# A minibinder for a phage tail protein

The target was a phage tail protein, or possibly one domain of it.

Target sequence: MILDEQALFSKEQAVTASAASTNVIKVNGDIGKGEPVEILAQVVAAFATCTSVKVGVQTDDAENFSNAVTLAETGAIAVASLVAGYKFPIKFLPKGIKKYLRLYYTVAGSNATTGKITAGIVDGSNEGHHIA

Starting binder sequence: QNIFQRKRQQRAQARARMPKQPTRTTKKGTTIITGSKRYFERNVRRVKAFKQLDRLEYRLYKAKKDGSPAAKREYRRLMREYNRVDARLMRLMQ

This is the structural model for those sequences.
């Protein structure tokens, strides 16, 4: 599974406290023409010190997200599970997308002292699951 | 290198040559990716084709390892399908 490097919400983003993804994607409405659009949000450096992290998908017609709508959200994922390689349980873009799309990371408890996320729209390539 | 490794390299090169999506940075430092809706709509079709190729490579590997006359016929059939899907994916990256 490969992310589209031109459609990343976050590239190795350090998430110490609740924050939006560093990137916003302007999609101008739902995409996929009724077919699911895959996304991935993955821990790339383990979290520590916080209690949990949630990943939400937010949309707005304003690029400053002054009227952000949360379309989908994971449950709070305990810090013990947030090791490098962990994939948040949010696999598809929700419907109801306005002009702009971002992720929002909610950090509970104390601020994280470590922890990074890479997230984006999947544009996968086969990687070869066997050797000839 | 085998044919599948070569094909994966060719697809990686084609992916690297895809048109760049424009970006801009707001005055507060947020990066806005302003790619076309057509680009994102074609993403779904590319992902499906990549997954099809992945499944076909596994089936081709199994048929080659089997080596029976029936498996050799299946290998040829699967290889034709592989080439069709690969060509479609290459067009989707243009």
């Amino acid at each position: 599974m490969i992310l589209d490097e031109q459609a990343l919400f976050s590239k190795e983003q350090a998430v110490t406290a609740s924050a939006a993804s560093t990137n916003v994607i302007k999609v101008n409405g739902d995409i996929g023409k009724g077919e699911p659009v895959e996304i991935l949000a993955q821990v790339v450096a383990a979290f520590a010190t916080c209690t949990s992290v949630k990943v939400g998908v937010q949309t707005d017609d304003a690029e400053n997200f002054s009227n952000a709508v949360t379309l989908a959200e994971t449950g709070a994922i305990a810090v013990a599970s947030l090791v490098a390689g962990y994939k948040f349980p949010i696999k598809f873009l929700p419907k109801g997308i306005k002009k702009y799309l971002r992720l929002y990371y909610t950090v509970a408890g104390s601020n994280a002292t470590t922890g990074k996320i890479t997230a984006g729209i999947v544009d996968g390539s086969n990687e070869g699951h066997h050797i000839a | 290198q085998n044919i599948f490794q070569r094909k994966r390299q060719q697809r990686a090169q084609a992916r690297a040559r895809m048109p760049k999506q424009p970006t801009r940075t707001t005055k507060k430092g947020t990066t806005i990716i302003t790619g076309s809706k057509r680009y994102f709509e074609r993403n779904v079709r590319r992902v499906k084709a990549f997954k099809q190729l992945d499944r076909l490579e596994y089936r081709l590997y199994k048929a080659k390892k089997d080596g029976s006359p029936a498996a050799k016929r299946e290998y040829r059939r699967l290889m034709r399908e592989y080439n069709r899907v690969d060509a479609r994916l290459m067009r989707l990256m243009q």

Every structure and outcome here was computed, and none has experimental confirmation.

## 1. R15F+E57V

The binder's Arg15, in helix 1, lay against target Asp123, forming a salt bridge and a hydrogen bond to its backbone. Glu57, in helix 2, grazed target Asn126, Gly128 and His130. After both swaps, the modelled interface was plausibly as stable as before, and the starting design remained the incumbent. Phe15 rested on Asp123 and Gly124, while Val57 brushed His130 and Ile131. The ring's packing may have offset the lost polar bonds.

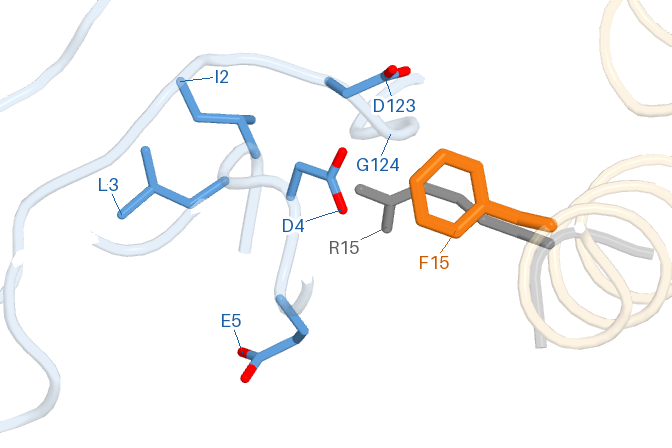
R15F near target Asp123 and Gly124, with the old side chain gray, the new one orange and target residues blue. Throughout, dashed lines are the polar contacts of just the one model drawn; only those that persist from model to model count as bonds in the text.

## 2. D54S

Asp54, in the binder's helix 2, leaned on target Asn126. Compared with the incumbent, D54S was predicted to preserve affinity, and it was not kept. Serine made no lasting contact with the target, suggesting that the aspartate had contributed little.

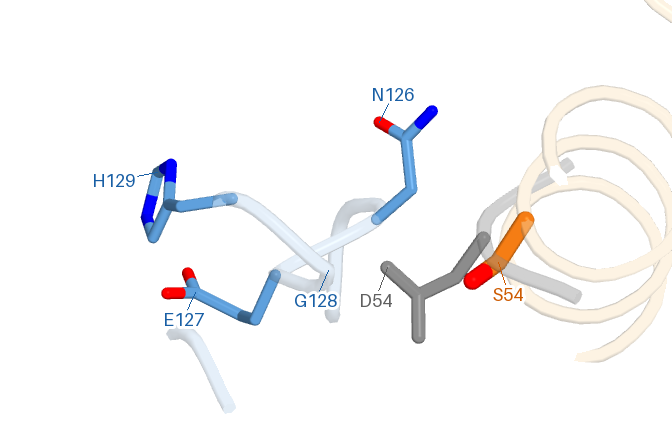
D54S beside target residues Asn126 to His129.

## 3. R8Y

In helix 1, the binder's Arg8 lay along target Asn126, Glu127 and Gly128. The R8Y mutant's predicted grip was no tighter or looser, so the incumbent stood. Tyrosine still reached Asn126 and Gly128, and this loop apparently had no particular need of a positive charge there.

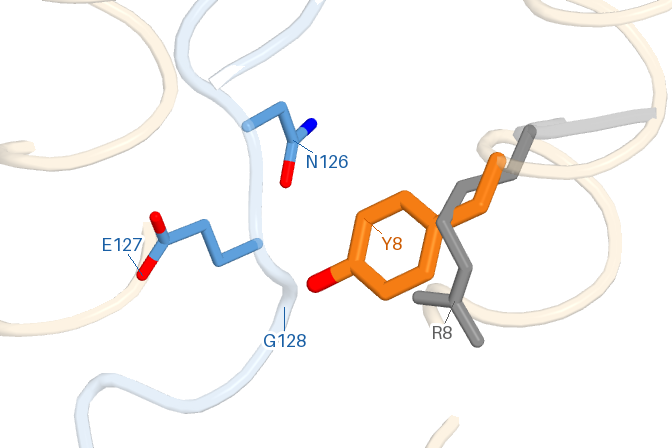
R8Y with target Asn126, Glu127 and Gly128.

## 4. N2F

Asn2, in the binder's N-terminal loop, had no persistent target contact. The computed comparison put N2F level with the incumbent, which stayed. Phenylalanine found no partner either, so its added hydrophobic surface presumably went unused.

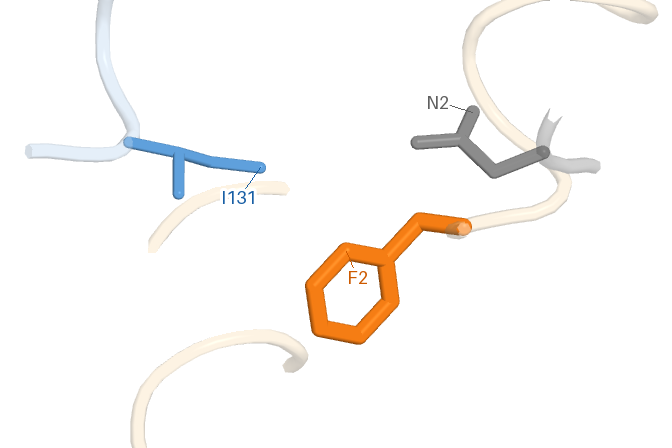
N2F near target Ile131, with the old binder laid onto the new pose.

## 5. Q21T+D54S

The binder's loop residue Gln21 touched target Gln6 and hydrogen-bonded to it through its own backbone, while Asp54 met target Asn126. Predicted binding stayed put, and neither swap was retained. Thr21 kept those interactions and added a hydrogen bond to the Gln6 backbone, while Ser54 only skimmed target Gly128. A bond made by the main chain can survive a new side chain, which may explain the tolerance at position 21.

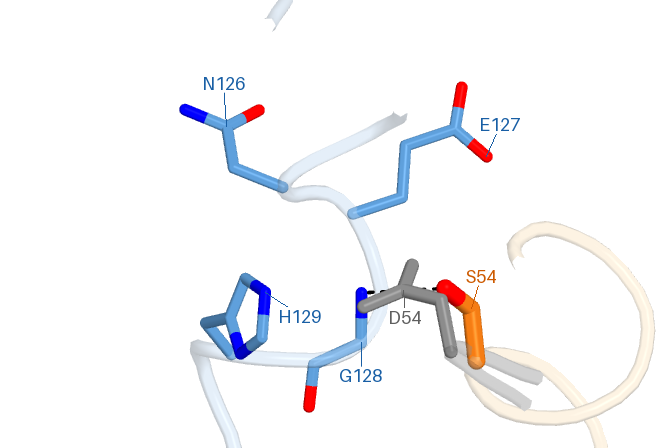
D54S and the target loop from Asn126 to His129.

## 6. M93F

Met93, in the binder's helix 3, made no regular contact with the target. The modelled interface after M93F was plausibly more stable, and this mutant became the incumbent. Phe93 also stayed clear of the target. Elsewhere, binder Gly35 gained a backbone hydrogen bond with target Lys26, and other contacts came and went. An effect through the binder's own fold is possible, but the contacts do not establish a cause.

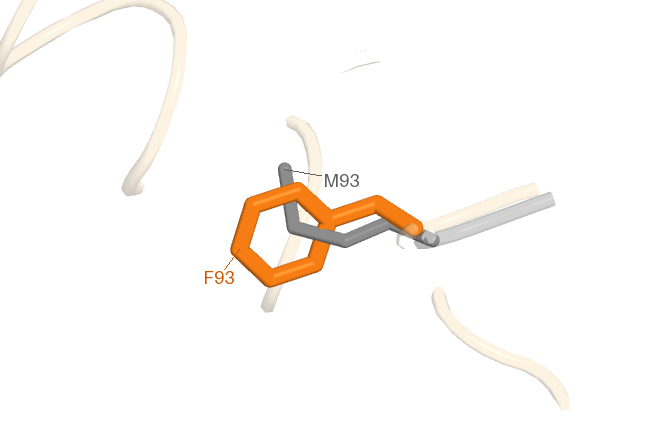
M93F, with no target residue close enough to be drawn.

## 7. R15D

This swap put an acid in place of binder Arg15, the helix 1 partner of target Asp123. R15D was predicted to reduce affinity sharply and was discarded. The salt bridge, hydrogen bond and packing were gone, and Asp15 sat close to the like charge of Asp123. Since the mutant carrying phenylalanine here had held level, repulsion probably mattered beyond the mere loss of arginine.

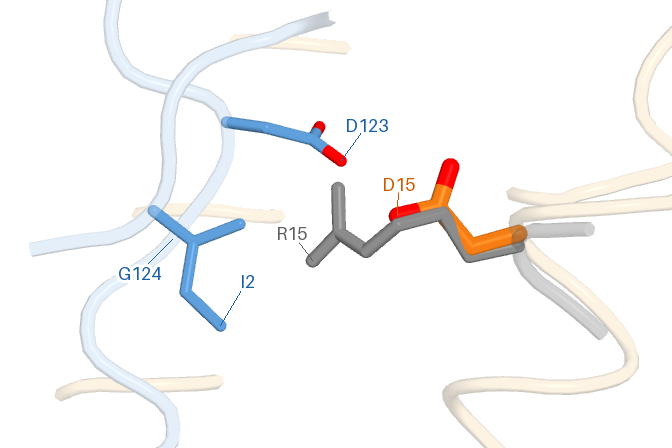
R15D with target Ile2, Asp123 and Gly124.

## 8. V47A+D54G

Both sites lay in the binder's helix 2. In the incumbent, Val47 pressed against target Asp123 and Asp54 hydrogen-bonded to target Ser125. The mutant's predicted grip was looser, and it was dropped. Ala47 touched Gly124 instead, Gly54 lost hold of the target, and the salt bridge from binder Lys51 to target Glu38 disappeared. Thinner packing or glycine's tendency to weaken helices could have been responsible, though the swaps were not tested separately.

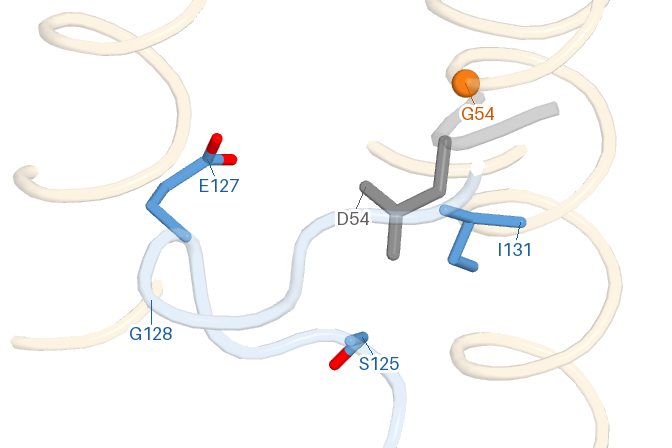
D54G among target Ser125, Glu127, Gly128 and Ile131.

## 9. N2W+F40S

The binder's Asn2 now touched target Ala132. Phe40, in helix 2, nestled among target Ala7, Ile25, Val27, Ile31 and Ile121. The calculation placed this mutant below the incumbent, which was retained. Trp2 had no stable partner, and Ser40 reached only Ile31. Leaving a hydrophobic patch to a small polar residue was a likely cost, although the tryptophan may have shared the blame.

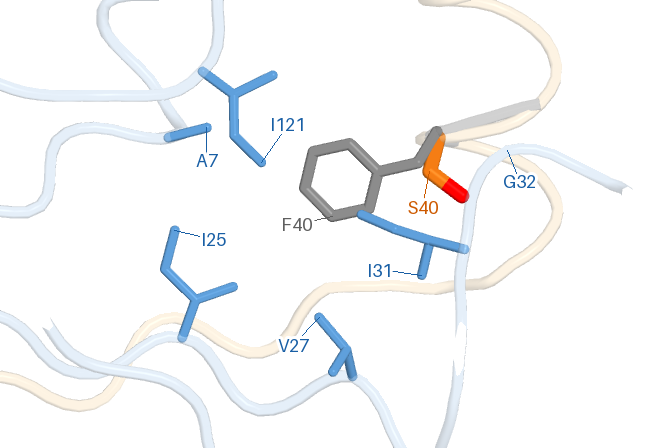
F40S amid target Ala7, Ile25, Val27, Ile31 and Ile121.

## 10. G35V+N83D

Gly35, in the binder's strand 2, shared a backbone hydrogen bond with target Lys26, while Asn83 in helix 3 had no settled contact. Predicted binding held steady, and the incumbent was unchanged. Val35 met target Ile25 and extended the backbone pairing to Asn28, while Asp83 remained unengaged. Binder Phe40 lost target Ala7 and Ile25, so the new packing may simply have replaced the old.

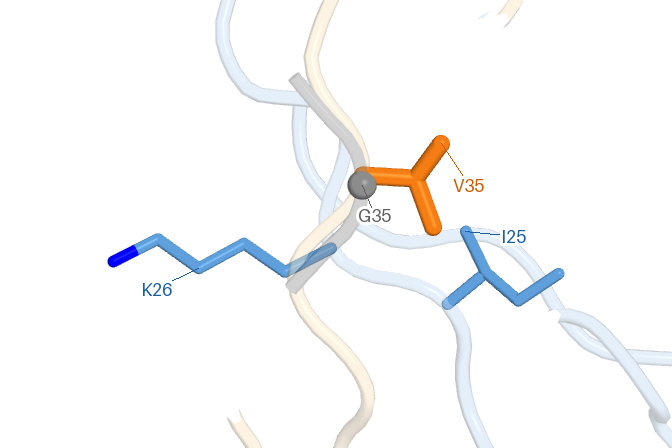
G35V beside target Ile25 and Lys26.

## 11. M18R+F50Y

The binder's Met18, in the loop after helix 1, grazed target Gln6. Phe50, in helix 2, lay over target Gly124 and Ser125. With both swaps the modelled interface was plausibly more stable, and the mutant took over as incumbent. Arg18 formed a salt bridge with target Asp4, and Tyr50 added target Ile2 and Asp123 to the ring's earlier contacts. Charge pairing and broader packing both seemed to suit this acidic region, but neither swap could be credited alone.

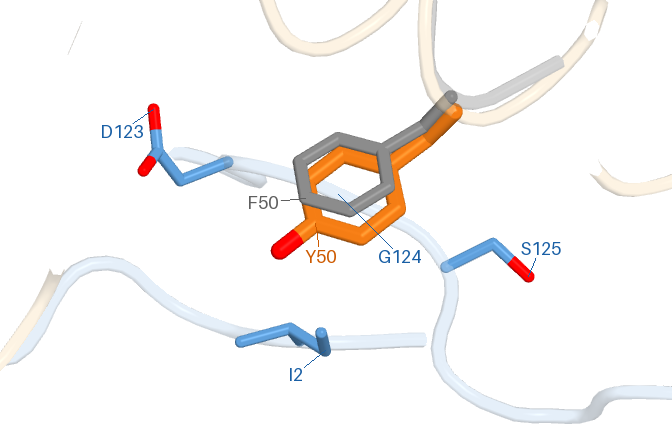
F50Y with target Ile2, Asp123, Gly124 and Ser125.

## 12. R15Y+E57L

Binder Arg15 touched target Ile2 as well as bonding to Asp123, and Glu57 brushed target Gly128 and Ile131. The pair of swaps was predicted to reduce affinity and was set aside. Tyr15 retained only packing against Asp123, and Leu57 settled on Ile131. Binder Arg18 gained a salt bridge to Asp123, but Asn43 lost its hydrogen bond there and Tyr50 lost Ile2. The similar R15F+E57V had been neutral, so the cost may have depended on the exact side chains or the newer incumbent's surroundings.

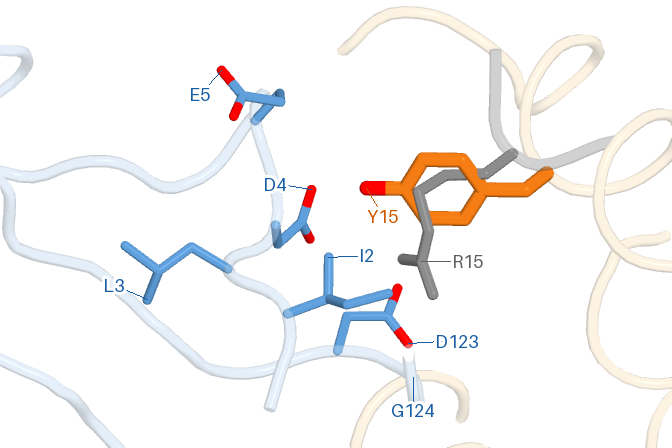
R15Y near target Ile2, Asp4, Asp123 and Gly124.

## 13. Q21E+G35L

The binder's loop residue Gln21 held target Gln6 by packing and a backbone hydrogen bond, and Gly35 in strand 2 paired with target Lys26. The mutant's predicted grip was tighter, making it the new incumbent. Glu21 kept the same contacts. Leu35 lay against target Ile25 and paired with both Lys26 and Asn28, and binder Lys37 also bonded to the Asn28 backbone. Longer strand pairing may have helped, but the valine mutant had shown it too without a gain. Leucine's shape or the new charge at position 21 could have made the difference.

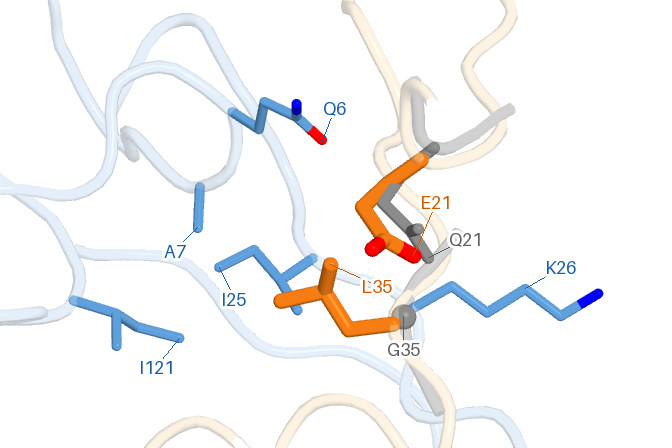
G35L and Q21E with target Gln6, Ala7, Ile25, Lys26 and Ile121.

## 14. K37L+L53I

In the binder's helix 2, Lys37 made a backbone hydrogen bond with target Asn28, while Leu53 had no consistent target contact. The computed result matched the incumbent's, and the swaps were not adopted. Leu37 kept the bond and touched target Ile31, while Ile53 stayed unengaged. The main chain seemed to be what mattered at position 37.

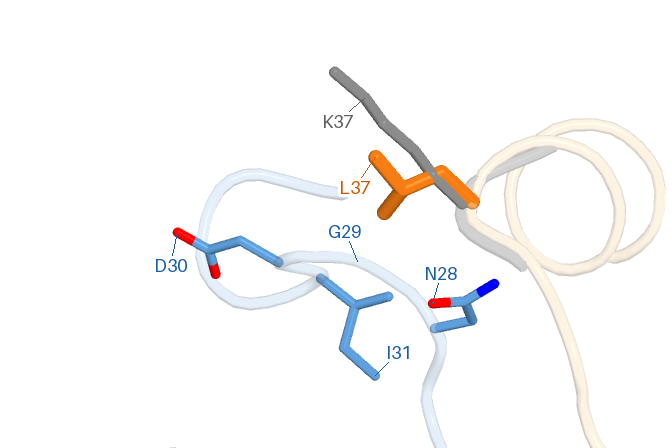
K37L beside target Asn28, Gly29, Asp30 and Ile31.

## 15. Q5N+Y61E

The binder's Gln5, in helix 1, lacked a regular partner, and Tyr61 in helix 2 rested on target Ile131. Predicted binding did not move, nor did the incumbent. Asn5 remained free, while Glu61 touched and hydrogen-bonded to target His130. A polar contact had apparently replaced a hydrophobic one of similar worth.

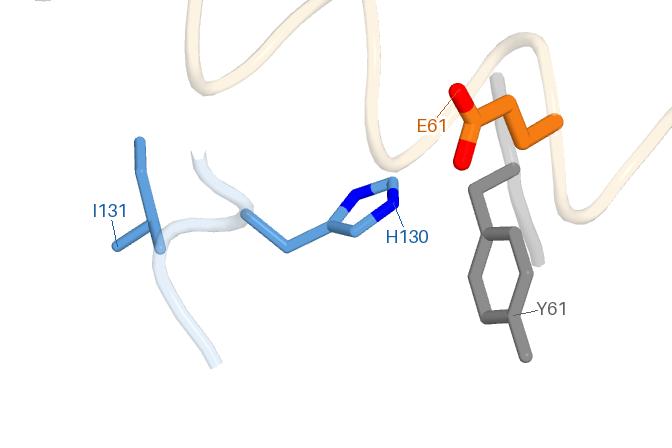
Y61E with target His130 and Ile131.

## 16. T34E+S36N

On the binder's strand 2, Thr34 lay against target Asn28 and Ser36 just reached it. The modelled interface after these swaps was plausibly as stable as before, and they were not carried forward. Glu34 met target Lys26 without forming a salt bridge, and Asn36 took up the Asn28 contact. Binder Tyr39 and Phe40 lost target Ile121, and Arg24 neared the like charge of Lys26, so gains and losses may have cancelled.

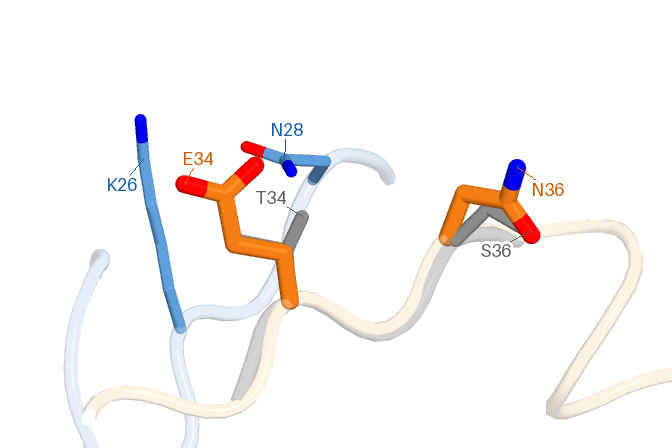
T34E and S36N with target Lys26 and Asn28.

## 17. F40V

Binder Phe40, in helix 2, now sat against target Ile31, Val37 and Ile121. F40V was predicted to preserve affinity, and the incumbent kept its phenylalanine. Val40 touched only Ile31, as serine had, but binder Leu35 spread onto target Ala7. Valine's nonpolar character, or the cover now supplied by Leu35, may explain why this mutant fared better than N2W+F40S.

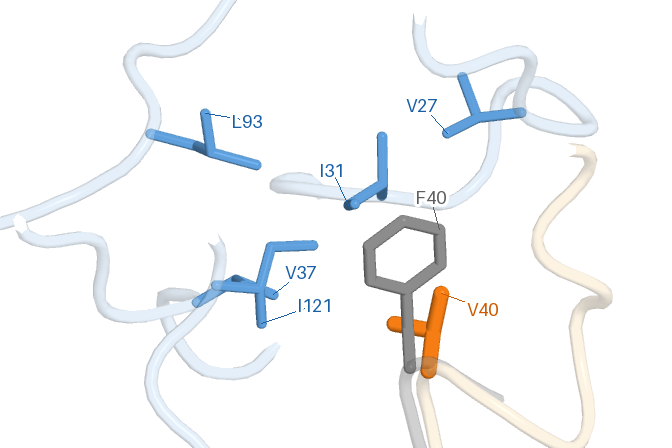
F40V among target Val27, Ile31, Val37, Leu93 and Ile121.

## 18. I33L+R46E

The binder's Ile33, in strand 2, touched target Asn23 and paired with the backbone of Val24 and Lys26. Arg46, in helix 2, formed a salt bridge with target Asp123. The mutant's predicted grip was looser, and the incumbent stood. Leu33 kept its predecessor's contacts and added target Ala7 and Ile25, whereas Glu46 lost touch with the target. Binder Arg15 also lost its hydrogen bond to Asp123 and replaced Arg18 as the partner of target Asp4. The charge reversal was the likelier cause, though it was not isolated.

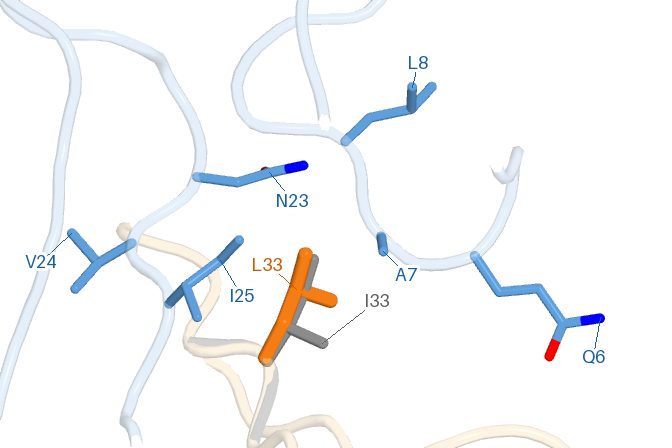
I33L with target Ala7, Asn23, Val24 and Ile25.

## The resulting design

The best design was the Q21E+G35L mutant, which carried M18R+Q21E+G35L+F50Y+M93F in all. It was predicted to bind far better than the starting design, and its interface was modelled with confidence.

Final binder sequence: QNIFQRKRQQRAQARARRPKEPTRTTKKGTTIITLSKRYFERNVRRVKAYKQLDRLEYRLYKAKKDGSPAAKREYRRLMREYNRVDARLMRLFQ

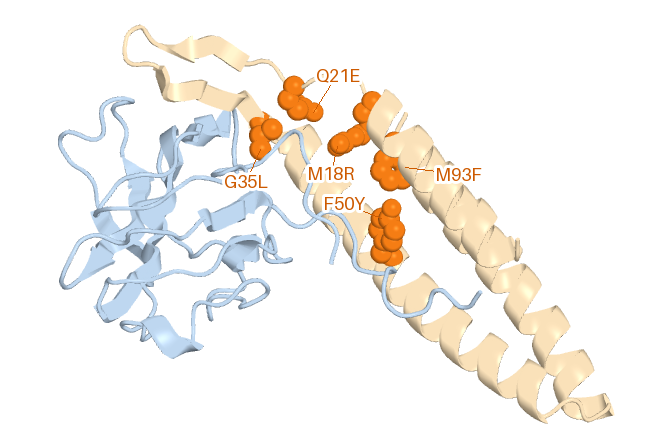
The final complex, with the target pale blue, the binder pale orange and side chains that differ from the start shown as orange spheres.

## What the predictions favored

The predictions favored positive and polar side chains around the target's acids. Target Asp123 was held by binder Arg15, Arg46 and Asn43, with Val47 and Tyr50 packed alongside, and target Asp4 by Arg18 and Tyr39. Binder Lys48, Lys51 and Arg24 paired with target Glu35, Glu38 and Glu63, respectively, although these positions were never varied.

They also favored backbone pairing from binder positions 31, 33, 35 and 37 to target Val24, Lys26 and Asn28. Beside it, nonpolar side chains suited the patch around target Ile25, Ile31 and Ile121: leucine at binder position 35, and phenylalanine or valine at 40. Phe93 helped for reasons the contacts left unexplained, while extra contacts near the target's C-terminus brought no evident gain.

The clearest thing to avoid was an acid facing target Asp123, at binder position 15 and probably at 46. Evidence from paired swaps also argued against serine at 40 and against trimming positions 47 and 54 to alanine and glycine.